Shaping a minibinder against a helix and its neighbouring strand

A leucine stood out from a helix in the middle of the site, with glutamates to one side, a phenylalanine and a histidine to the other, and arginines on a nearby strand. It belonged to the target, a translational machinery protein from a Verrucomicrobiota bacterium. Every structure and every effect on binding described here came from computation, with nothing measured at the bench.

Target sequence, possibly a single domain: MKTQVGMWIDHREANIVFLSPAGERTRQIKSNVEKQLRRSGDSPSNERYETQMVPASDRRERGYMGHLANYYEEVFLSAHGADTVFIFGPGEAKGELRKQFQKRHFSERIVGFETADKMTPRQISEKVRNFYRTTPAILLGNGD

Starting minibinder, 66 residues: MKTKIEIADEGVELIKKNPDISPEDVEKLLEKFLKEQGLDEEDIAMLKSVLFQTYLEEKEERKKAQ

The two are predicted to dock like this:
């Protein structure tokens, strides 16, 4: 079964659209920065005291870089089974995701790479559908 | 040594072998499977999230096919 993926990504969240003969599916992945904000609201008690005991500068640097790396890897693993991938977004996150594909030798699956501003989920789905509808099959690596 | 891609693919196959599994039971099954892979806690949490979402999608796809 062929699966075509397109995703809008920034450093806070990835909105993944999967297109297949069975239809369209979507998945959202939030980075550790976004998950950290939600955990702050979800866990009002004792863990905050232990967080205060960690040196702020060291914790912030190590946590942020480690969380972002895991976030980009999570996005990659969620999409790695796709036959083609279209990556778009406003900043450097799309480049970081591309590095995940590159270091695993999956770069040929990337058939589109564009700068795009913040979009609603509906706009993201439409952009992905339009991309795959209008992109010639030879550019999608289907030149069998 | 298995890559995270290989572990993820095996996790998907495990889900497919258990088509009627409940959400609670699949989470336990995935956690056991992932702990057997020698992954640290952060990688287990990441892959469990990826695989659980895959389970939900497989379940929804099966519902549509009926």
């Amino acid at each position: 079964m062929k699966t075509q993926v397109g995703m809008w990504i920034d450093h806070r969240e990835a909105n993944i659209v999967f297109l297949s003969p069975a239809g369209e599916r979507t998945r959202q992945i939030k980075s550790n920065v976004e998950k950290q904000l939600r955990r702050s609201g979800d866990s009002p008690s004792n863990e905050r005291y232990e967080t205060q005991m960690v040196p702020a500068s060291d914790r912030r640097e190590r946590g942020y870089m480690g969380h972002l790396a895991n976030y980009y890897e999570e996005v990659f693993l969620s999409a790695h089974g796709a036959d083609t991938v279209f990556i778009f977004g406003p900043g450097e996150a799309k480049g970081e995701l591309r590095k995940q594909f590159q270091k695993r030798h999956f770069s040929e699956r990337i058939v589109g790479f564009e700068t795009a501003d913040k979009m609603t989920p509906r706009q993201i789905s439409e952009k992905v559908r339009n991309f795959y509808r209008t992109t010639p099959a030879i550019l999608l690596g289907n030149g069998d | 040594m298995k890559t995270k891609i290989e572990i993820a693919d095996e996790g998907v196959e495990l889900i497919k072998k258990n088509p009627d599994i409940s959400p609670e039971d699949v989470e336990k099954l995935l956690e056991k499977f992932l702990k057997e892979q020698g992954l640290d806690e952060e990688d287990i949490a990441m892959l469990k999230s990826v695989l659980f979402q895959t389970y939900l999608e497989e379940k929804e796809e099966r519902k549509k096919a009926q």

The binder's first helix set Lys4 against target Glu73 and Leu77, Ile5 against Phe76, and Asp9 against His80. Its third helix ran past target Asn70, Glu74 and Leu77 to Arg25 and Arg27 on the strand. All changes were made in the binder, each on the baseline, meaning the best design up to that point.

The first mutant, with isoleucine in place of Lys4 and tryptophan in place of Glu61, ranked worse. Ile4 still touched target Leu77 but gave up the salt bridge to Glu73, while Trp61 gained packing against target Ala22 and Arg25. The added nonpolar contact may not have repaid the lost charge pair.

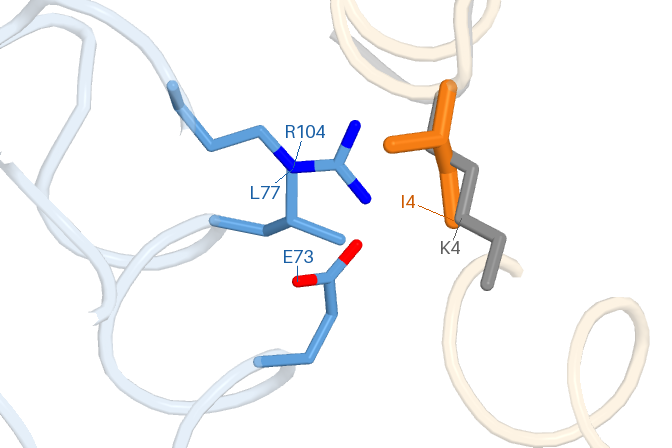
Isoleucine in place of Lys4 near Glu73, Leu77 and Arg104, with the old side chain gray, the new one orange and target residues blue. Throughout, dashed lines are the polar contacts of just the one model drawn; the text follows the consensus of the predictions, so the two can differ.

Tyrosine in place of both Met46 and Gln53, with glutamine in place of Glu61, ranked far worse. Met46 had lain across target Glu73, Glu74 and Leu77, and Gln53 against Arg27. The mutant could not be placed reliably, so crowding by the rigid rings was only a guess.

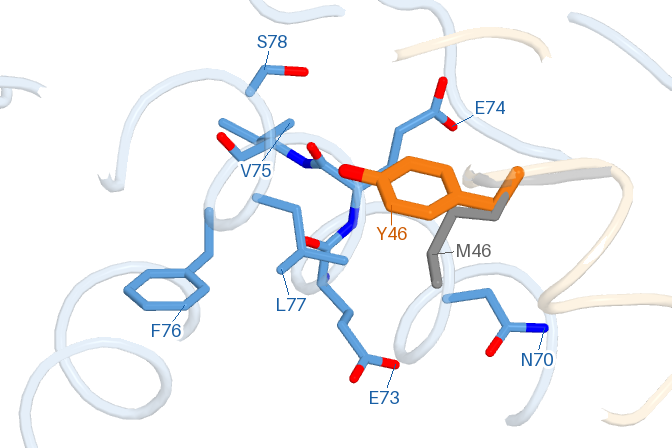
Tyrosine in place of Met46, overlaid on the earlier pose beside target Glu73, Glu74 and Leu77.

Valine in place of both Ile5 and Ala8, with isoleucine in place of Met46, ranked better and became the baseline. Val5 kept target Phe76 and traded Arg104 and Phe106 for His80, and Val8 rested against that histidine, which alanine had only grazed. Ile46 lay against target Asn70 and Glu74, leaving Glu73 and Leu77. Compact branched side chains seemed to suit this surface as a set, even though binder Lys4 now sat near the like charge of target Arg104.

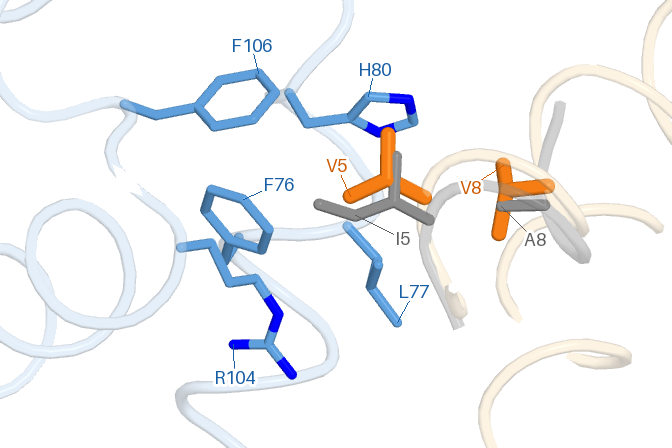
Valine in place of Ile5 and Ala8, with target Phe76, Leu77 and His80.

Predicted affinity was far lower with leucine in place of both Val8 and Glu57 and glutamine in place of Glu42. Leu8 reached target Leu77 and Gln42 kept the hydrogen bond to Asn70, but Leu57 merely leaned on Arg25, where glutamate had paired with both strand arginines. Binder Val5 also lost target Phe76, and binder Leu47 lost Leu77. The missing salt bridges were a likely part of the cost.

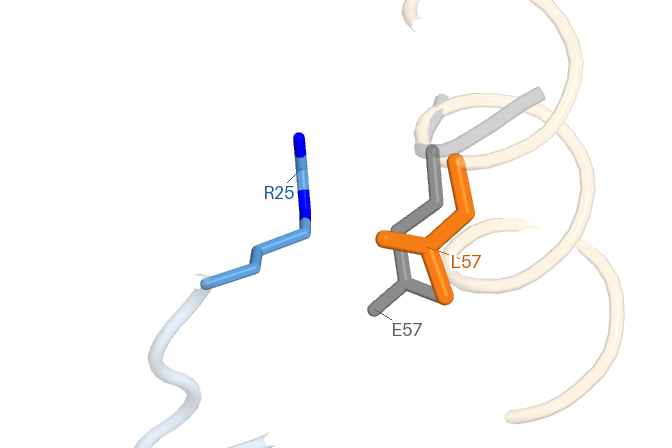
Leucine in place of Glu57 beside target Arg25, with the old binder overlaid on the new pose.

Methionine in place of Lys4 and isoleucine in place of Val50 were predicted to be very harmful. Lys4 had paired with target Glu73, and Val50 had sat on Leu77. No dependable complex emerged to show whether lost charge or added bulk mattered more.

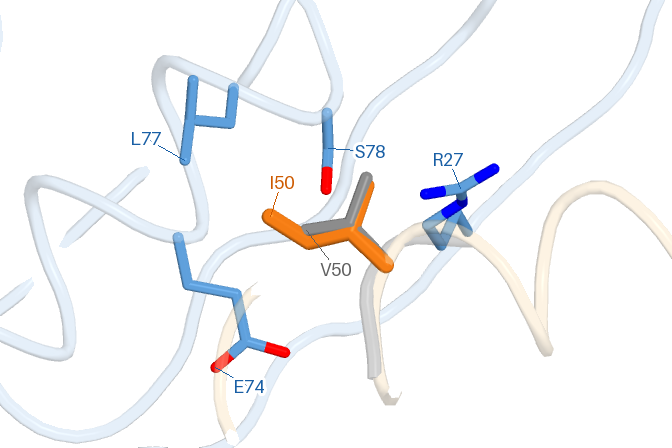
Isoleucine in place of Val50, overlaid on the earlier pose near target Leu77 and Ser78.

A mutant carrying valine in place of Gln53 and lysine in place of Glu61 ranked far worse. The old residues had rested on target Arg27 and Arg25, respectively. The new arrangement was uncertain, though a lysine near those arginines could well have been repelled.

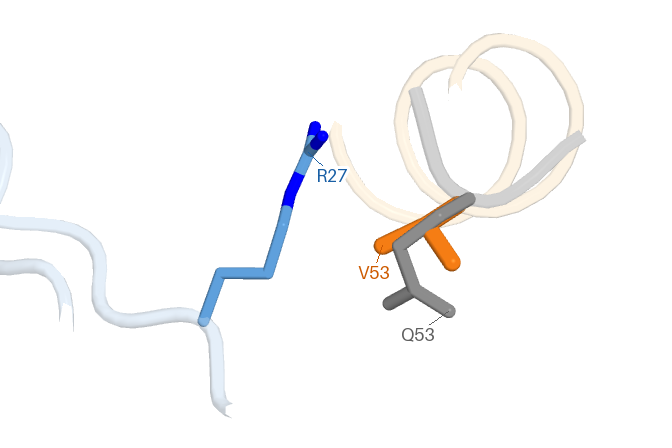
Valine in place of Gln53, beside target Arg27.

Isoleucine in place of Val8, valine in place of Ile46 and aspartate in place of Glu57 were predicted to be harmless, but brought no gain and were not kept. Ile8 touched target Leu77 as well as His80, Val46 held Asn70 and Glu74, and Asp57 still bridged both arginines. These positions apparently tolerated a small difference in size when their chemistry was preserved.

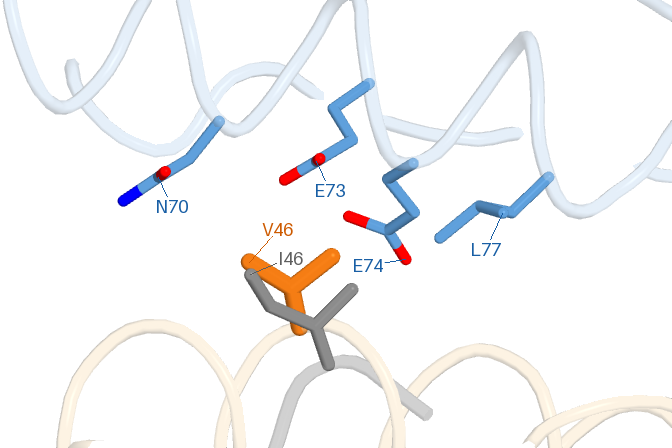
Valine in place of Ile46, with target Asn70, Glu73, Glu74 and Leu77.

With serine in place of both Val8 and Glu42, predicted affinity was much lower. Val8 had covered target His80, and Glu42 had hydrogen-bonded to Asn70. Serine may have been too small and polar for the first job or too short for the second, but there was no trustworthy model to check.

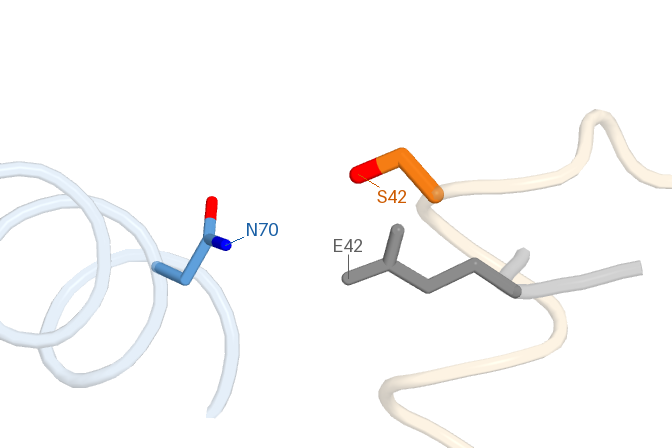
Serine in place of Glu42, beside target Asn70.

Leucine in place of Val50 together with aspartate in place of Glu61 ranked far worse. The original side chains had met target Leu77 and Arg25, and the mutant found no well-defined position. Both changes looked conservative, but leucine's longer shape might have fitted poorly, or aspartate fallen short.

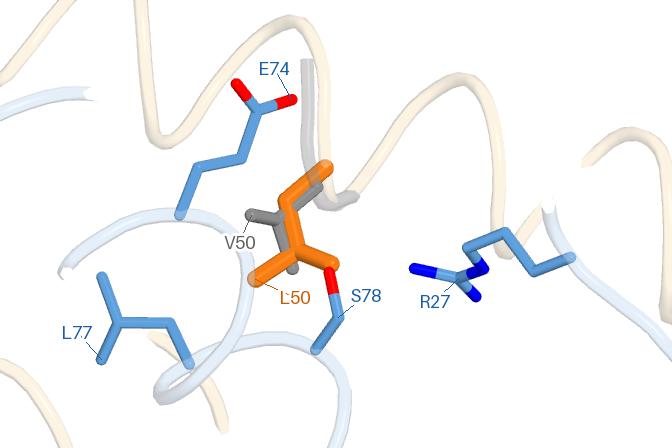
Leucine in place of Val50, overlaid on the earlier pose near target Glu74 and Leu77.

Leucine in place of Ile46, phenylalanine in place of Leu47 and aspartate in place of Ser49 were predicted to be very harmful. This stretch had contacted target Asn70, Glu74 and Leu77, with Ser49 hydrogen-bonded to Glu74. An acid facing that glutamate was a plausible liability, although the new contacts could not be established.

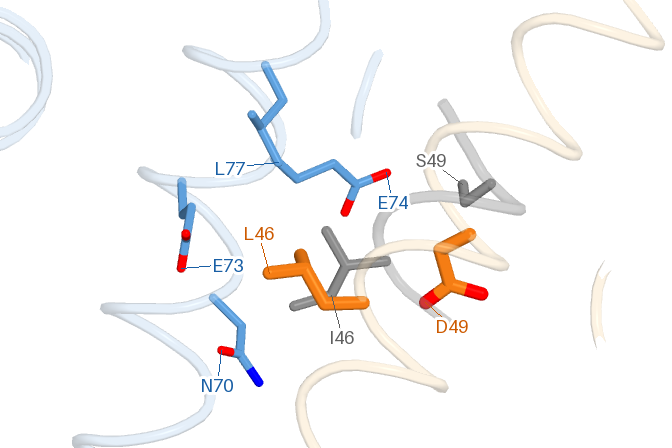
Leucine in place of Ile46 and aspartate in place of Ser49, with target Asn70, Glu74 and Leu77.

The mutant with leucine in place of Asp9 and alanine in place of Gln53 ranked far worse. Leucine could not supply the aspartate's hydrogen bond to target His80, and alanine offered little to lay against Arg27. Either loss might have explained why its placement became doubtful.

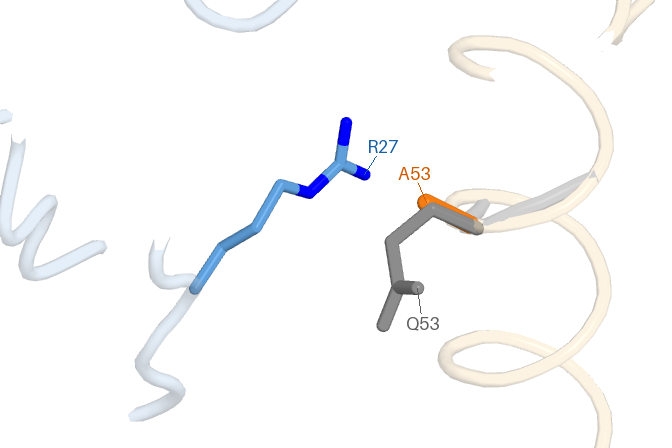
Alanine in place of Gln53, overlaid on the earlier pose beside target Arg27.

Alanine in place of Val50 and histidine in place of Glu61 gave much lower predicted affinity. No convincing interface replaced the old contacts with target Leu77 and Arg25. Larger and smaller residues at position 50 had now fared badly, suggesting a close fit for valine, though another change had always come along.

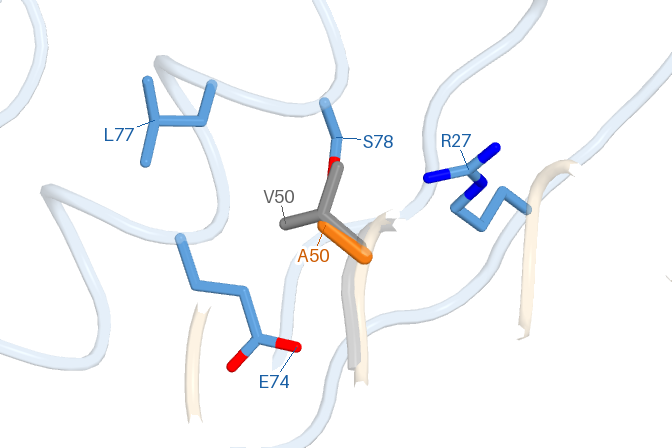
Alanine in place of Val50, overlaid on the earlier pose near target Arg27 and Leu77.

Isoleucine in place of Leu47 and phenylalanine in place of Lys48 were predicted to be helpful, and both joined the baseline. Ile47 only brushed target Leu77, where leucine had packed, and neither residue at position 48 made a lasting target contact. The contacts did not explain the gain.

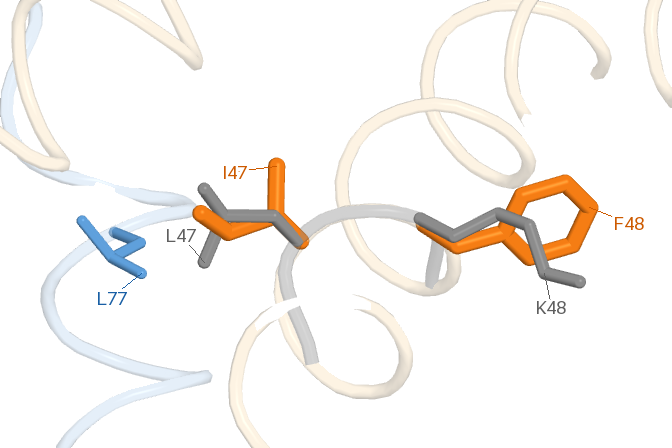
Isoleucine in place of Leu47 and phenylalanine in place of Lys48, with target Leu77.

Predicted affinity was higher with arginine in place of both Lys32 and Ser49, and this pair was carried forward. Arg49 turned the hydrogen bond with target Glu74 into a salt bridge, while position 32, on the second helix, stayed out of the interface. The new charge pair was the likelier cause, but it was never tested alone.

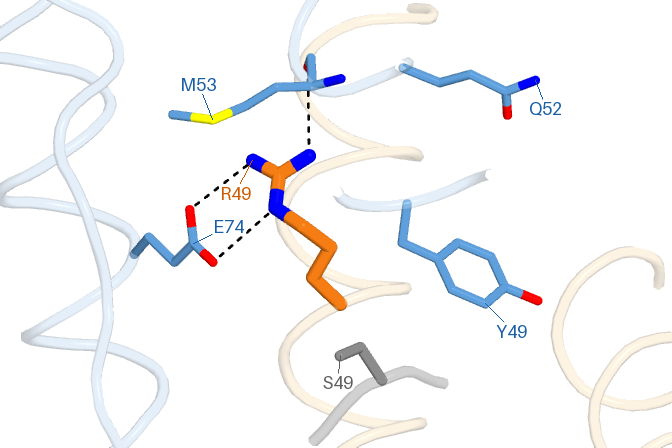
Arginine in place of Ser49, with target Tyr49, Gln52, Met53 and Glu74.

Alanine in place of Val8, serine in place of Glu41 and arginine in place of Glu61 ranked worse. In this baseline Val8 lay against target Leu77 and His80, and Glu61 formed a salt bridge with Arg25. Ala8 scarcely reached His80, Arg61 only skimmed target Ala22, and position 41 had no firm contact either way. Lost packing and reversed charge could both have contributed.

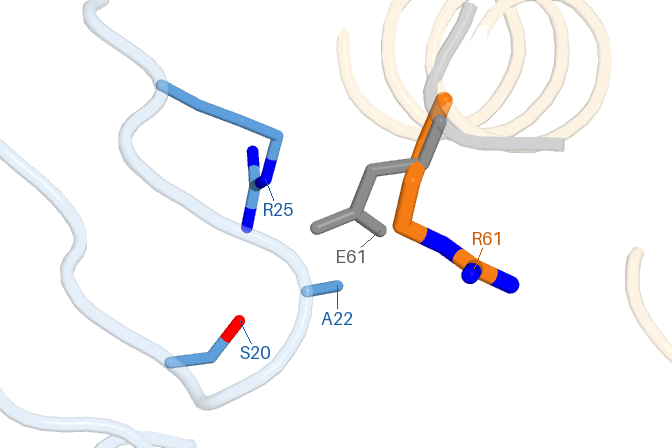
Arginine in place of Glu61, near target Ser20, Ala22 and Arg25.

Leucine in place of Glu41 with tryptophan in place of Ala45 was predicted to be very harmful. Neither position engaged the target consistently before or after, so the contacts offered no explanation.

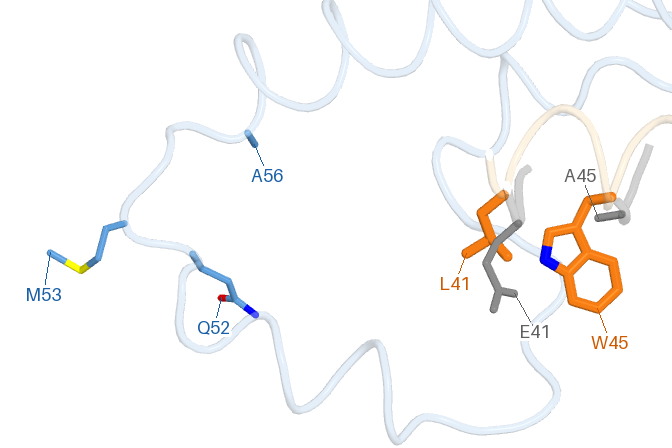
Leucine in place of Glu41 and tryptophan in place of Ala45, with target Gln52, Met53 and Ala56.

A mutant with histidine in place of Lys4 and tryptophan in place of Val5 ranked far worse. His4 exchanged the salt bridge to target Glu73 for hydrogen bonds to Glu73 and Arg104. Trp5 hydrogen-bonded to the backbone of target Phe76 and spread beyond valine's footprint onto Leu77, Ala79, Gly81 and Phe106, while binder Ile46 picked up Glu73. The lost charge pair, or the strain of accommodating an indole, may have outweighed all that extra contact.

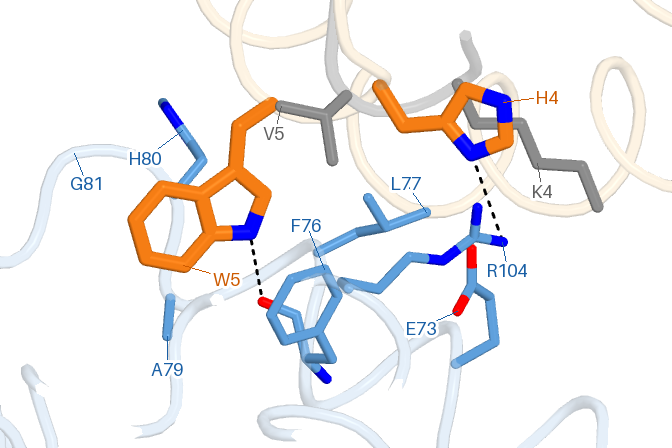
Tryptophan in place of Val5 and histidine in place of Lys4, with target Glu73, Phe76, His80 and Arg104.

Glycine in place of Val26 and alanine in place of Glu36 left predicted affinity about the same, and the baseline stood. Both positions lay on the binder's second helix and had no persistent target contact in either version.

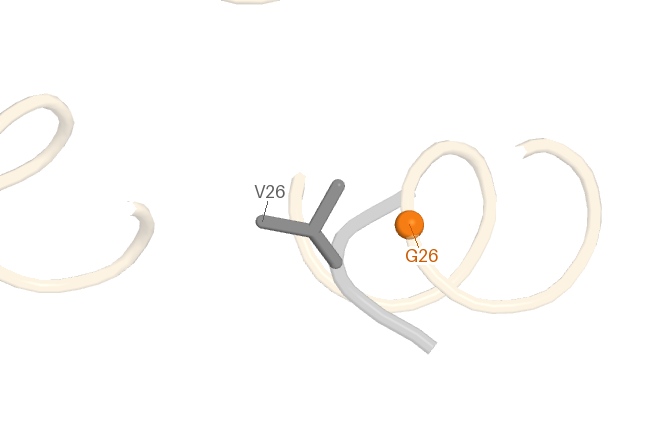
Glycine in place of Val26, with no target residue close enough to draw.

The best design therefore carried Val5, Val8, Arg32, Ile46, Ile47, Phe48 and Arg49. It ranked far better than the start, and its interface was predicted with confidence.

Final sequence: MKTKVEIVDEGVELIKKNPDISPEDVEKLLERFLKEQGLDEEDIAIIFRVLFQTYLEEKEERKKAQ

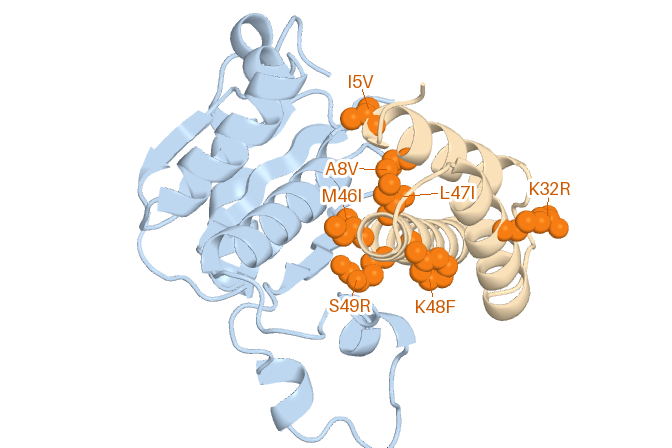
The whole final complex, with the target pale blue, the binder pale orange and side chains that differ from the start as orange spheres.

The predictions favored compact, branched nonpolar side chains along the target helix: Val5 against Phe76 and His80, valine or isoleucine at position 8 against Leu77 and His80, either of those at position 46 against Asn70 and Glu74, and Val50 on Leu77. Around them they favored complementary charges, with binder Lys4 and Arg49 facing target Glu73 and Glu74, an acid at position 57 facing Arg25 and Arg27, and Glu61 facing Arg25. The best design also kept hydrogen bonds from binder Asp9, Glu42 and Thr54 to target His80, Asn70 and Arg27, respectively, with binder Gln53 lying against Arg27.

Because the changes always came in groups, the warnings were inferences. The predictions disfavored mutants that removed salt bridges, set new like charges against the target's glutamates or arginines, trimmed position 8 to alanine or serine, replaced Val50, or put large aromatic rings at positions 5, 45 or 46. On this surface, matching shape and charge appeared to matter more than touching additional residues.